A tryptophan on one of the target's helices is the landmark of this site, a broad aromatic side chain with a glutamate as its next neighbor. The target is the repressor of the toluene efflux pump ttgABC operon from Alphaproteobacteria, and the binder is an antibody Fv.

Target sequence: MKATSKPRRTQAERSAATQARILEAAQFLIVDQGLAHTSTQDIARQARVSRGAMLHHFPSRKELIQAAYAEMLRKEAYLLRSFTRTLQPGQNRLKALTEYIWERYQSGIFQVSMDYLSEARVNESELAYVAAESQKFNEALNDVWHIELAAFGCAADIRQAMMNEFMCLVRGMAFQSQWRDDPAYFQNMLQNWLLRARSTLIPAKTAE

Starting antibody: VH: DVQLQESGPSLVKPSQTLSLTCSVTGDSISSGRWSWIRKFPGNRLEYMGYVNKGGLTFYNPSLKSRISITRDTSKNQYYLDLNSVTTEDTATYYCANLSRGYWGQGTLVTVSA VL: DIVLTQSPATLSVTPGNSVSLSCRASQSVFFYLHWYQQKSHESPRLLIKAAWIQASGIPSRFSGSGSGTDFTLSINSVETEDFGMYFCQQRVTAPYTFGGGTKLEIK

This is the structural model for those sequences.
């Protein structure tokens, strides 16, 4: 009789794997059916874990949803940093970055964030949680944008303003794309921002 | 219940445009991500791109400006155009919706003079 | 692009024995790694989604494991119908790249 083909994991590794499955299931269901229609029973079933095992890791729906939100942002921060490491020096890096961020906002980061904020907005402690986790993601955005904008030589407050304006634009585009079937509209908005950004980010020459 | 069917020419000359249609029955293309994938001789699979809700697209950078993916929701069809083909574009082309688990049967397109 | 490296390229096995196929990613894909089987002249067939979840209708002898960058497809007690190509695919970020494949063949 053959032993199982898999190496035996430590208890900590099994626990981490179970937590990851649960959080992935939560993120998937929020995107697929909406946060309001996602129960802890649905999440346990999707993750193929018992409700008892899930409650051991996440004692309440609130804690589970908070953890799913935080994990999604951590994943997106990792992916964002990884993406910029693949960019080539001769490439139109600003265009590539803006197109990457727009594509990510079509893949569920917007939906999960919008749904959770809608639930959290009437509770000070939940809003504080959103603010804290959003700040960690904003640090990743700031790091990436700093790298990509450093070559332009503009002042740091101008770089921050351009990043903030783009993130508002892409979030607004994501909201409209829920009902608006107009790819030329969205493409034009991205192109117009890029044109204005290039004009704003290239300062007059300074003395060397 | 859901079927994806590729159609188009099986032979295309170099420098021409390869154009394929995916006809979808049993589900609506108005939502979801609808992909094109090709398999080269030698069993290498390449993800080409998708069209998404709102008509939004993604194209593999390896195909750059040669690729266009469009859709017509009234016909429930989506399309692949690959410009300036060479013999290296000879492959079996699949339409697919990966998240919903749908694959077409595949169509072999040979690029030859 | 995320590169997926599958090993071995070819795996010869006698029916009844068990095998493991490897897929390594160039960066973390978390759990967004899928496994496909493709037999001659057929479309790819999804076996395992999200690293461990058997697709609908897939025999229990197929299982998946791993996370991050290292993934394994296991086939317990290989049957004659299992011979063919096996591909991994990452679904974390577009382009949703495939591995180079492992050919499973009769020994």
């Amino acid at each position: 009789m053959k032993a199982t083909s898999k190496p035996r994991r430590t208890q900590a590794e099994r626990s981490a794997a179970t937590q990851a499955r649960i959080l992935e299931a939560a993120q998937f269901l929020i995107v697929d059916q909406g946060l309001a229609h996602t129960s802890t029973q649905d999440i346990a079933r999707q993750a193929r874990v018992s409700r008892g095992a899930m409650l051991h890791h996440f004692p309440s729906r609130k804690e589970l949803i908070q953890a799913a939100y935080a994990e999604m942002l951590r994943k997106e921060a990792y992916l964002l940093r990884s993406f910029t490491r693949t960019l080539q020096p001769g490439q139109n890096r600003l265009k590539a970055l803006t197109e990457y961020i727009w594509e990510r906002y079509q893949s569920g980061i917007f939906q999960v964030s919008m749904d959770y904020l809608s639930e959290a907005r009437v509770n000070e402690s939940e809003l504080a949680y959103v603010a804290a986790e959003s700040q960690k993601f904003n640090e990743a955005l700031n790091d990436v944008w700093h790298i990509e904008l450093a070559a332009f030589g503009c002042a740091a407050d101008i770089r921050q303003a351009m990043m903030n304006e783009f993130m508002c634009l892409v979030r607004g585009m994501a909201f409209q794309s829920q009902w608006r079937d107009d790819p030329a509209y969205f493409q034009n908005m991205l192109q117009n921002w890029l044109l204005r950004a290039r004009s704003t980010l290239i300062p007059a020459k300074t003395a060397e | 219940d859901v079927q994806l069917q590729e159609s188009g020419p099986s032979l295309v000359k170099p420098s021409q445009t390869l154009s394929l249609t995916c006809s979808v029955t049993g589900d609506s293309i108005s939502s979801g991500r609808w992909s094109w994938i090709r398999k080269f001789p030698g069993n290498r699979l390449e993800y080409m791109g998708y069209v998404n809700k709102g008509g939004l697209t993604f194209y593999n950078p390896s195909l750059k400006s040669r690729i266009s993916i469009t859709r017509d929701t009234s016909k429930n069809q989506y399309y692949l155009d690959l410009n300036s083909v060479t013999t290296e574009d000879t492959a079996t082309y699949y339409c697919a919706n990966l998240s919903r688990g749908y694959w077409g049967q595949g169509t072999l397109v040979t690029v030859s003079a | 692009d995320i590169v997926l490296t599958q090993s071995p390229a070819t795996l010869s096995v006698t029916p009844g024995n068990s095998v493991s196929l490897s897929c390594r990613a160039s960066q973390s894909v978390f759990f967004y790694l899928h496994w496909y089987q493709q037999k001659s002249h057929e479309s790819p067939r999804l076996l395992i989604k999200a690293a461990w979840i058997q697709a609908s209708g897939i025999p229990s002898r197929f299982s998946g494991s791993g996370s991050g960058t290292d993934f394994t497809l296991s086939i317990n007690s290989v049957e004659t119908e299992d011979f063919g190509m096996y591909f991994c695919q990452q679904r974390v970020t577009a382009p949703y790249t495939f591995g180079g494949g492992t050919k499973l063949e009769i020994k």

All structures and binding outcomes here are computed predictions, untested by experiment. Numbering is sequential along each chain. Antibody residues are marked heavy-chain or light-chain, and unmarked residues are the target's. Each design is built on the best so far, called the reference.

## Design 1: four positions across both chains

Heavy-chain serine 30 changes to threonine and lysine 53 to tyrosine, with light-chain phenylalanine 30 to glutamine and threonine 93 to valine. The serine has no steady contact, the lysine hydrogen-bonds to the Gln178 backbone, the phenylalanine rests against Lys75, Tyr78 and Leu79, and the threonine grazes Tyr100 and Arg104.

Here is the call: predicted binding is far down, with no reliable placement on the target. Losing the aromatic ring is a plausible cause, but the four changes cannot be separated.

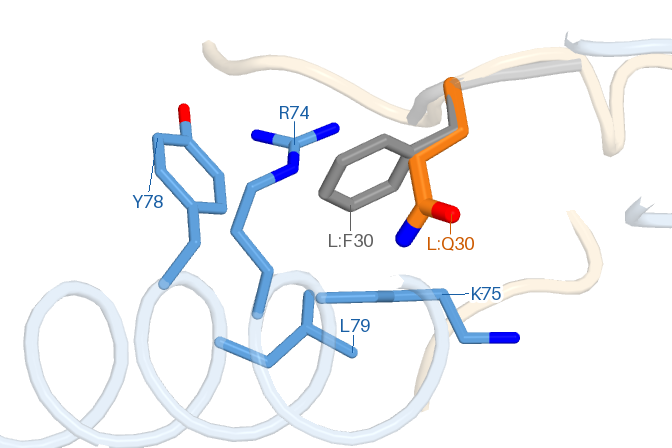
Light-chain phenylalanine 30 (gray) to glutamine (orange), overlaid on the earlier pose, with target Lys75, Tyr78 and Leu79 in blue. Only one of the repeated predictions is pictured each time, with dashes for its possible hydrogen bonds; some don't hold up in repeat predictions, and the text doesn't count them.

## Design 2: light-chain 53

Light-chain isoleucine 53, which brushes Arg48, changes to glycine. The predicted outcome leaves the complex about as stable, so the reference stays. Glycine still brushes Arg48, and the light-chain Gln54 backbone gains a hydrogen bond to it. The isoleucine side chain apparently contributes little.

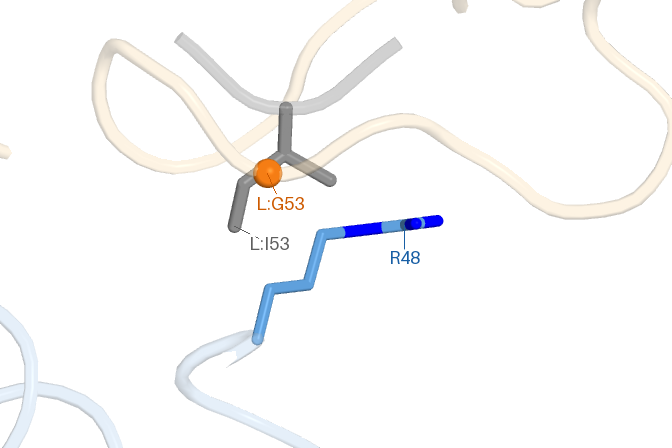
Light-chain isoleucine 53 to glycine, beside target Arg48.

## Design 3: light-chain 51

Light-chain alanine 51, without a steady contact, changes to serine. In the model, this variant seems to bind about as strongly as the reference, and it is not kept. Neighboring light-chain Trp52 gains contact with Ala47 and Arg48, but the new hydroxyl finds no target partner, which may be why it matters so little.

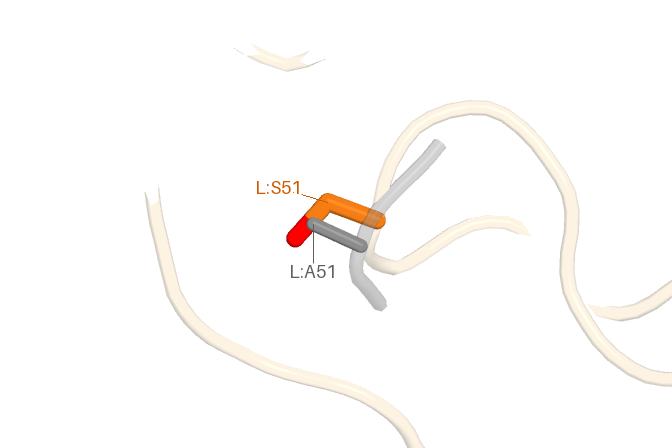
Light-chain alanine 51 to serine, with no target residue near enough to draw.

## Design 4: heavy-chain 54 and light-chain 28

Heavy-chain glycine 54 changes to alanine and light-chain serine 28 to histidine. The glycine skims the stretch from Arg180 to Pro183, and the serine lies against Tyr78, hydrogen-bonding to it through its own backbone.

My guess, from the prediction, is that the pair greatly weakens binding. No dependable complex forms in the model. Either small residue may occupy a space too tight for a larger one.

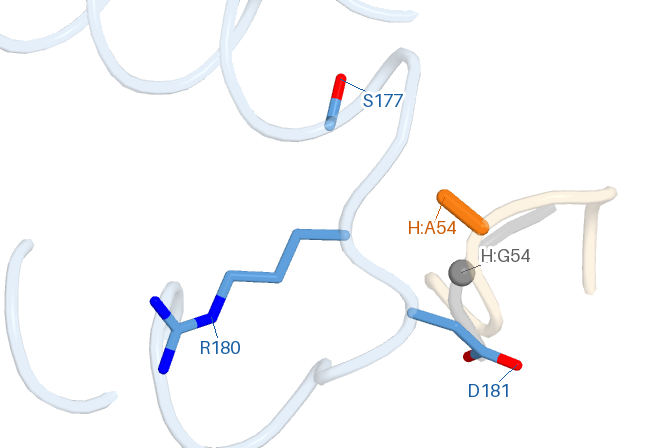
Heavy-chain glycine 54 to alanine, near target Ser177, Arg180 and Asp181.

## Design 5: light-chain 96

Light-chain tyrosine 96, in faint contact with Glu103, changes to glutamate. With this change in place, predicted binding is far weaker than for the reference, and the antibody's position becomes uncertain. Two nearby carboxylates probably repel, and the lost ring may also have supported the antibody's loops.

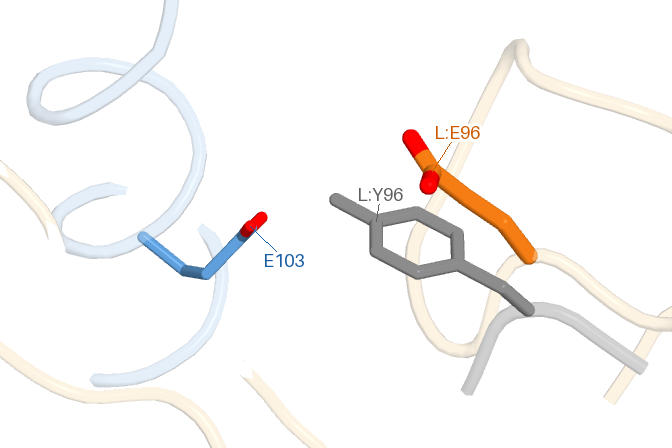
Light-chain tyrosine 96 to glutamate, near target Glu103.

## Design 6: positions in three loops

Heavy-chain tyrosine 50 changes to lysine and glycine 55 to tyrosine, with light-chain tyrosine 32 to arginine and valine 92 to tyrosine. The heavy-chain tyrosine hydrogen-bonds to Glu103, and the glycine grazes Asp181 and Pro183. The light-chain tyrosine hydrogen-bonds to Glu24 and Lys75, while the valine meets Leu79 and makes a backbone hydrogen bond to Arg104.

If these changes go ahead, the reference is predicted to remain much the better binder. No trustworthy pose emerges. Crowding by the new rings and lost hydrogen bonds are both possible causes.

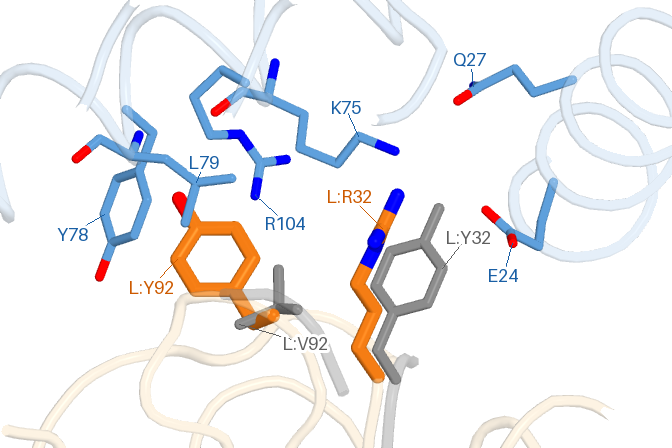
Light-chain tyrosine 32 to arginine and valine 92 to tyrosine, overlaid on the earlier pose near target Glu24, Lys75, Leu79 and Arg104.

## Design 7: light-chain 30 and 53

Light-chain phenylalanine 30 changes to valine and isoleucine 53 to phenylalanine. The first covers Lys75, Tyr78 and Leu79, and the second just reaches Arg48.

The call here is that predicted binding is sharply down, without a settled pose. Valine is hydrophobic but may be too short to cover that helix, although the added ring could also be responsible.

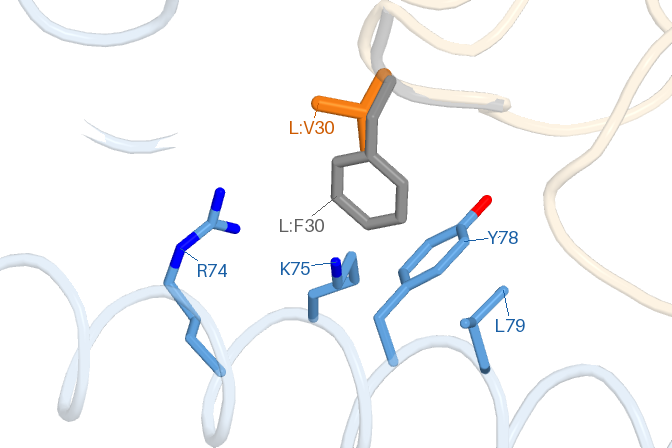
Light-chain phenylalanine 30 to valine, overlaid on the earlier pose near target Lys75, Tyr78 and Leu79.

## Design 8: heavy-chain 52 and light-chain 30

Heavy-chain asparagine 52, which brushes Gln106, changes to serine. It is paired with light-chain phenylalanine 30 to tyrosine, at the patch formed by Lys75, Tyr78 and Leu79.

The computed outcome is a strongly destabilized complex with no reliable geometry. Even an added hydroxyl may be unwelcome against this patch, since burying one without a partner is costly, but the serine could equally be the cause.

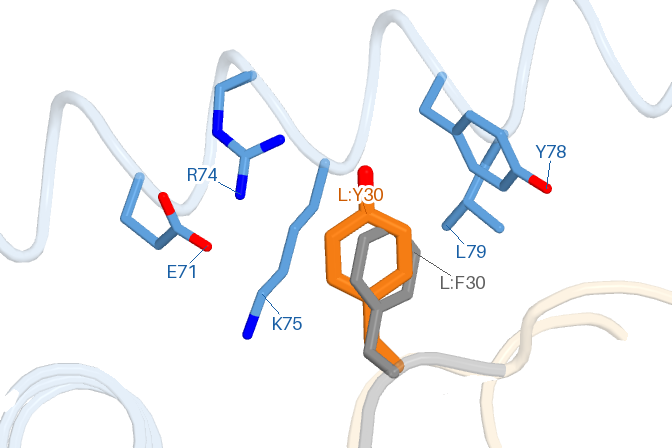
Light-chain phenylalanine 30 to tyrosine, with target Glu71, Lys75, Tyr78 and Leu79.

## Design 9: light-chain 32

Light-chain tyrosine 32 changes to asparagine. The tyrosine lies against Glu24 and Lys75 and hydrogen-bonds to both.

It seems from the prediction that this variant binds more strongly, and it becomes the reference. Yet asparagine makes no steady contact, and heavy-chain Arg33 loses its salt bridge to Glu103. The contacts do not explain the gain, a reminder that hydrogen bonds alone are a poor guide to a design's quality.

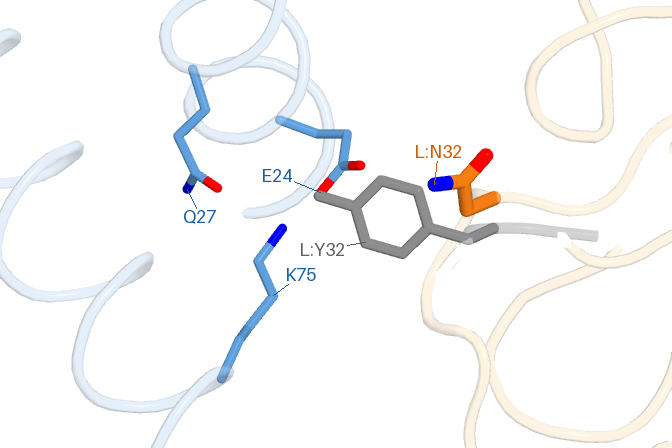
Light-chain tyrosine 32 to asparagine, with target Glu24, Gln27 and Lys75.

## Design 10: light-chain 93

Light-chain threonine 93, at the edge of Tyr100 and Arg104, changes to glutamine. My guess, following the model, is that binding is essentially unchanged, so the threonine stays. The longer glutamine rests on Tyr100 and hydrogen-bonds to it, and heavy-chain Leu56 gains contact with Phe186. The new bond may only repay the cost of taking an amide out of water.

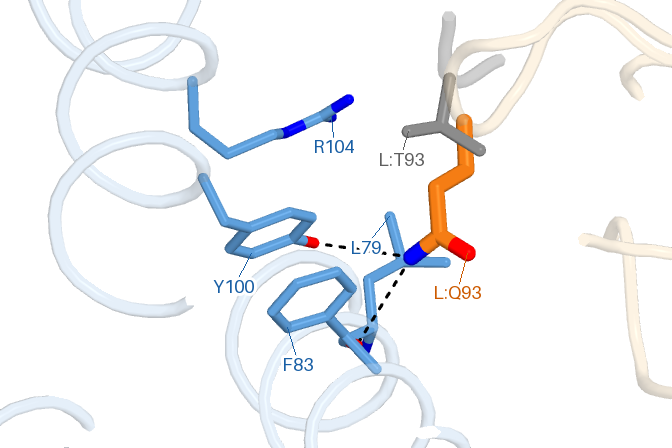
Light-chain threonine 93 to glutamine, with target Leu79, Tyr100 and Arg104.

## Design 11: two positions on each chain

Heavy-chain lysine 53 changes to asparagine and glycine 55 to serine, with light-chain phenylalanine 31 to lysine and threonine 93 to histidine. The old lysine rests on Gln178 and the phenylalanine on Ala20. The glycine skims Asp181 and Pro183, and the threonine Tyr100 and Arg104.

With these in place, predicted binding is far weaker than for the reference, and no pose is convincing. Placing a positive charge near Arg21 may contribute, as may losing a flexible glycine.

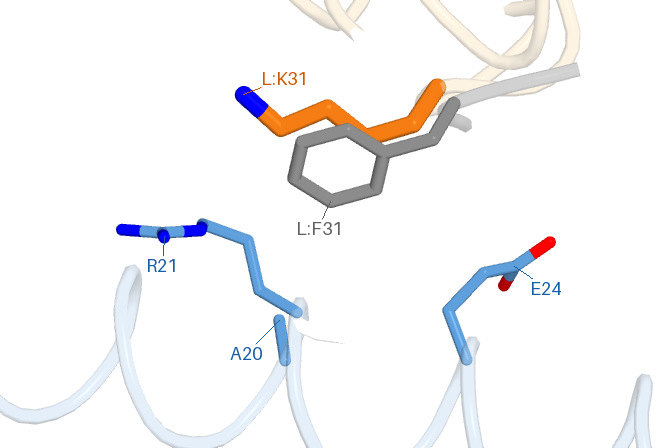
Light-chain phenylalanine 31 to lysine, overlaid on the earlier pose near target Ala20, Arg21 and Glu24.

## Design 12: heavy-chain 53 and three light-chain positions

Heavy-chain lysine 53 changes to arginine, with light-chain isoleucine 53 to methionine, arginine 91 to isoleucine and threonine 93 to valine. In the reference, the lysine contacts Gln178, the isoleucine leans on Arg48, the arginine has no steady partner, and the threonine grazes Tyr100 and Arg104.

If these changes go ahead, the reference is predicted to be outperformed, so all four are carried forward. Light-chain Met53 spreads over Glu24, Ala25, Phe28 and Gln46, light-chain Val93 meets Leu79, and light-chain Ile91 has no steady contact. Heavy-chain Arg53 lies along Ser177 and Gln178, and the salt bridge from heavy-chain Arg33 to Glu103 returns. Broader nonpolar packing is a likely reason, though no single change can take the credit.

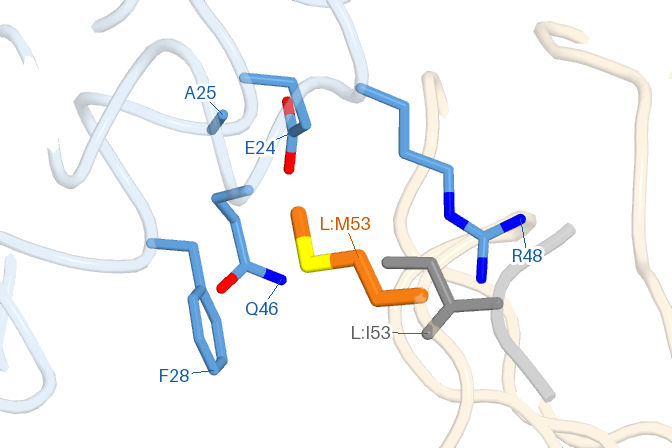
Light-chain isoleucine 53 to methionine, with target Glu24, Ala25, Phe28, Gln46 and Arg48.

## Design 13: heavy-chain 33

Heavy-chain arginine 33, salt-bridged to Glu103, changes to tyrosine. Here the call is that predicted binding is down, and the reference stands. Tyrosine hydrogen-bonds to Glu103 but cannot offset its charge, while heavy-chain Arg53 loses Gln178 and heavy-chain Leu56 loses Phe186. In this setting, the new bond probably fails to cover those losses.

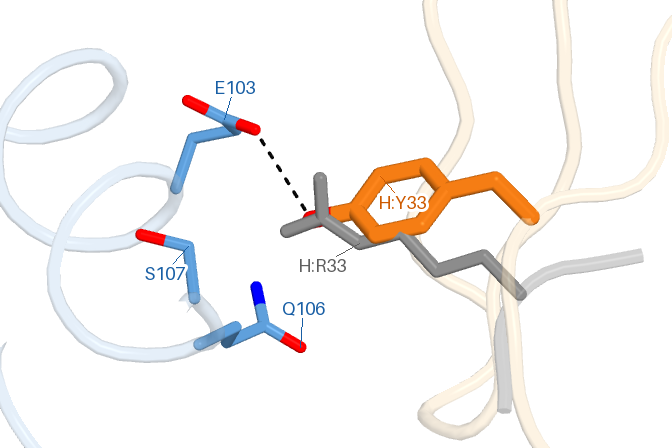
Heavy-chain arginine 33 to tyrosine, with target Glu103, Gln106 and Ser107.

## Design 14: heavy-chain 33 and light-chain 32

Heavy-chain arginine 33 to tyrosine is now combined with light-chain asparagine 32 to tryptophan. The arginine pairs with Glu103, and the asparagine only brushes Glu24.

The predicted outcome is a more stable complex, and this design becomes the reference. Light-chain Trp32 lies against Gln27, Phe28 and Val31, heavy-chain Tyr33 rests on Ser107, and heavy-chain Arg53 gains a hydrogen bond to Ser177.

Because the tyrosine alone is unfavorable, the comparison credits the tryptophan. Its large ring probably helps by covering a partly hydrophobic patch, different from the charged pair that the original light-chain Tyr32 engages.

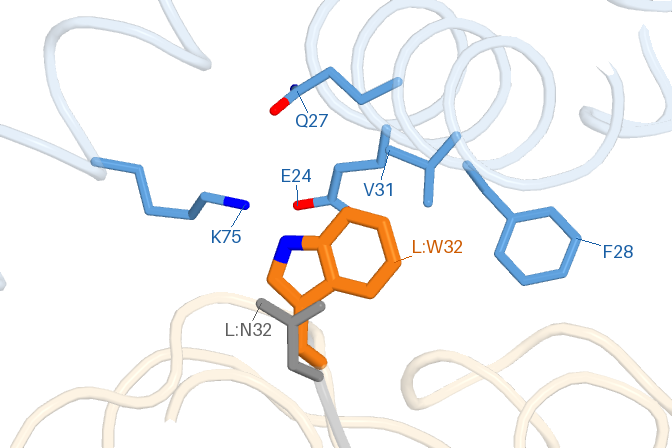
Light-chain asparagine 32 to tryptophan, with target Gln27, Phe28 and Val31.

## Design 15: heavy-chain 56

Heavy-chain leucine 56, nestled among Trp102, Gln106, Pro183 and Phe186, changes to glutamine. The modelled variant seems to bind far less strongly than the reference. Glutamine still touches Trp102 and Gln106, even hydrogen-bonding to the former, but gives up Pro183 and Phe186. The salt bridge from heavy-chain Arg100 to Asp32 also goes. This largely hydrophobic pocket appears to need a nonpolar occupant.

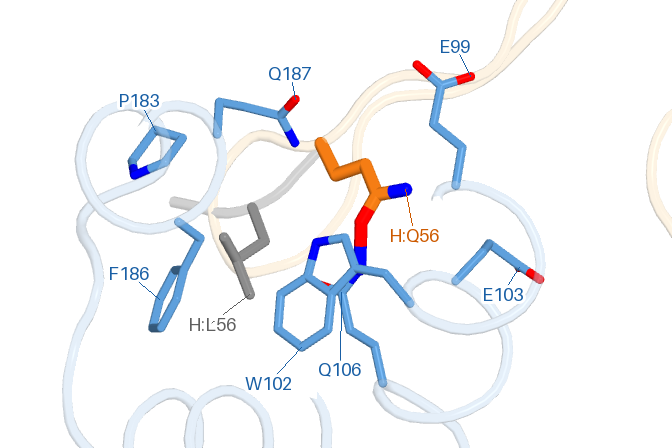
Heavy-chain leucine 56 to glutamine, with target Trp102, Gln106, Pro183 and Phe186.

## Design 16: four light-chain positions

Light-chain glutamine 27 changes to serine, phenylalanine 31 to aspartate, glutamine 54 to serine and valine 92 to aspartate. The first glutamine grazes Tyr78, Leu79 and Ser82, and the second Arg48. The phenylalanine lies on the target's Glu24 and Gln27, and the valine contacts Leu79 and Arg104.

My guess from the computation is that this set severely weakens binding, as no credible pose remains. One aspartate near acidic Glu24 and another against nonpolar Leu79 are the likeliest causes, though neither is tested alone.

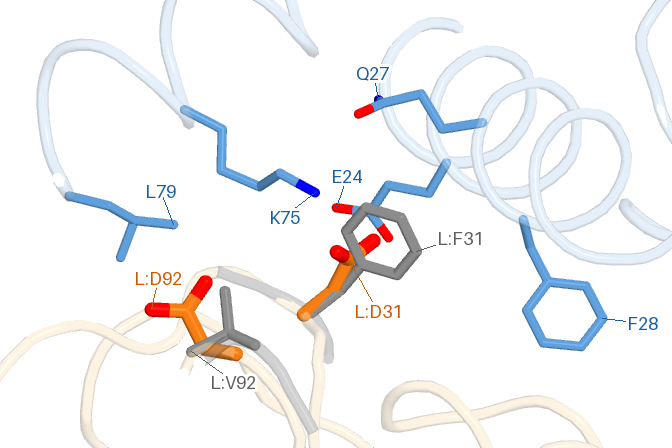
Light-chain valine 92 and phenylalanine 31 to aspartate, overlaid on the earlier pose near target Glu24, Gln27 and Leu79.

## Design 17: heavy-chain 54 and three light-chain positions

Heavy-chain glycine 54 changes to asparagine, with light-chain tryptophan 52 to serine, glutamine 54 to leucine and isoleucine 91 to phenylalanine. The glycine shares a backbone hydrogen bond with Asp182. The tryptophan covers Arg21, Gln46 and Ala47 and hydrogen-bonds to Glu24. The glutamine brushes Arg48, and the isoleucine has no steady contact.

With these in place, binding is expected to be far weaker than for the reference, and the antibody cannot be placed reliably. Removing the broad ring or crowding the glycine's position could each account for it.

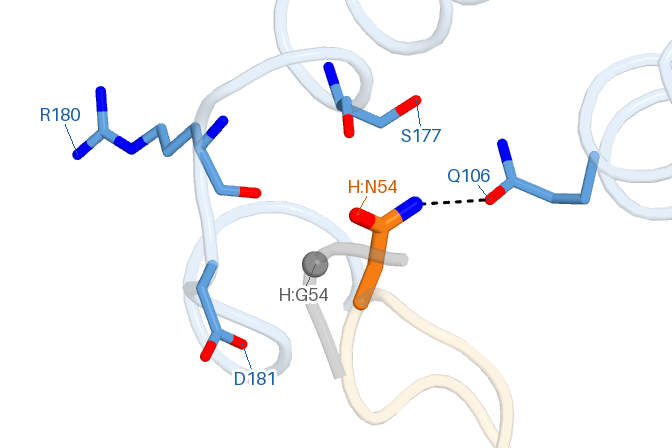
Heavy-chain glycine 54 to asparagine, near target Gln106, Ser177, Arg180 and Asp181.

## What the target asks of a binder

Design 14 is the best overall, predicted to bind far better than the start. It carries heavy-chain Tyr33 and Arg53, and light-chain Trp32, Met53, Ile91 and Val93.

Final antibody: VH: DVQLQESGPSLVKPSQTLSLTCSVTGDSISSGYWSWIRKFPGNRLEYMGYVNRGGLTFYNPSLKSRISITRDTSKNQYYLDLNSVTTEDTATYYCANLSRGYWGQGTLVTVSA VL: DIVLTQSPATLSVTPGNSVSLSCRASQSVFFWLHWYQQKSHESPRLLIKAAWMQASGIPSRFSGSGSGTDFTLSINSVETEDFGMYFCQQIVVAPYTFGGGTKLEIK

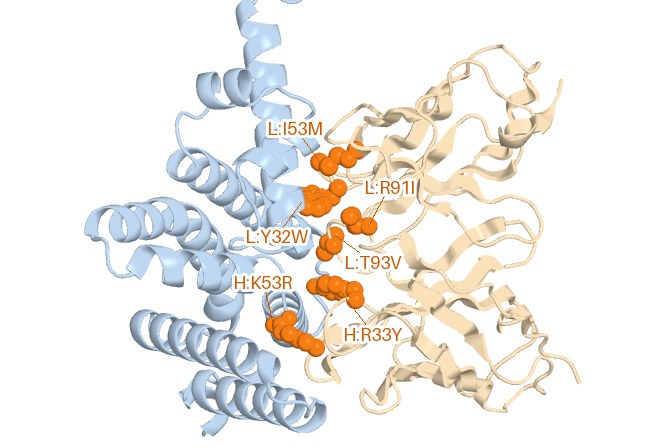
The final complex, with the target pale blue, the antibody pale orange, and side chains that differ from the start as orange spheres.

The predictions most clearly favor a nonpolar side chain at heavy-chain 56, in the pocket beside Trp102, and tryptophan at light-chain 32, against Phe28 and Val31. Evidence from grouped changes is less direct. It supports phenylalanine at light-chain 30 and 31, tryptophan at light-chain 52, methionine at light-chain 53 near Phe28, and small hydrophobic residues at light-chain 92 and 93 near Leu79.

Polar contacts surround this packing in the favored model. Heavy-chain Tyr50 hydrogen-bonds to Glu103 and heavy-chain Arg53 to Gln106 and Ser177, while heavy-chain Arg71 and Arg100 pair with the target's Asp181 and Asp32. Heavy-chain 54 and 55 are probably best left as glycines, whose backbones bond to Asp182 and Asp181.

The predictions argue against an acidic side chain near Glu103, and more tentatively near Glu24 or Leu79. They also favor keeping a well-fitted hydrophobic contact over trading it for a hydrogen bond.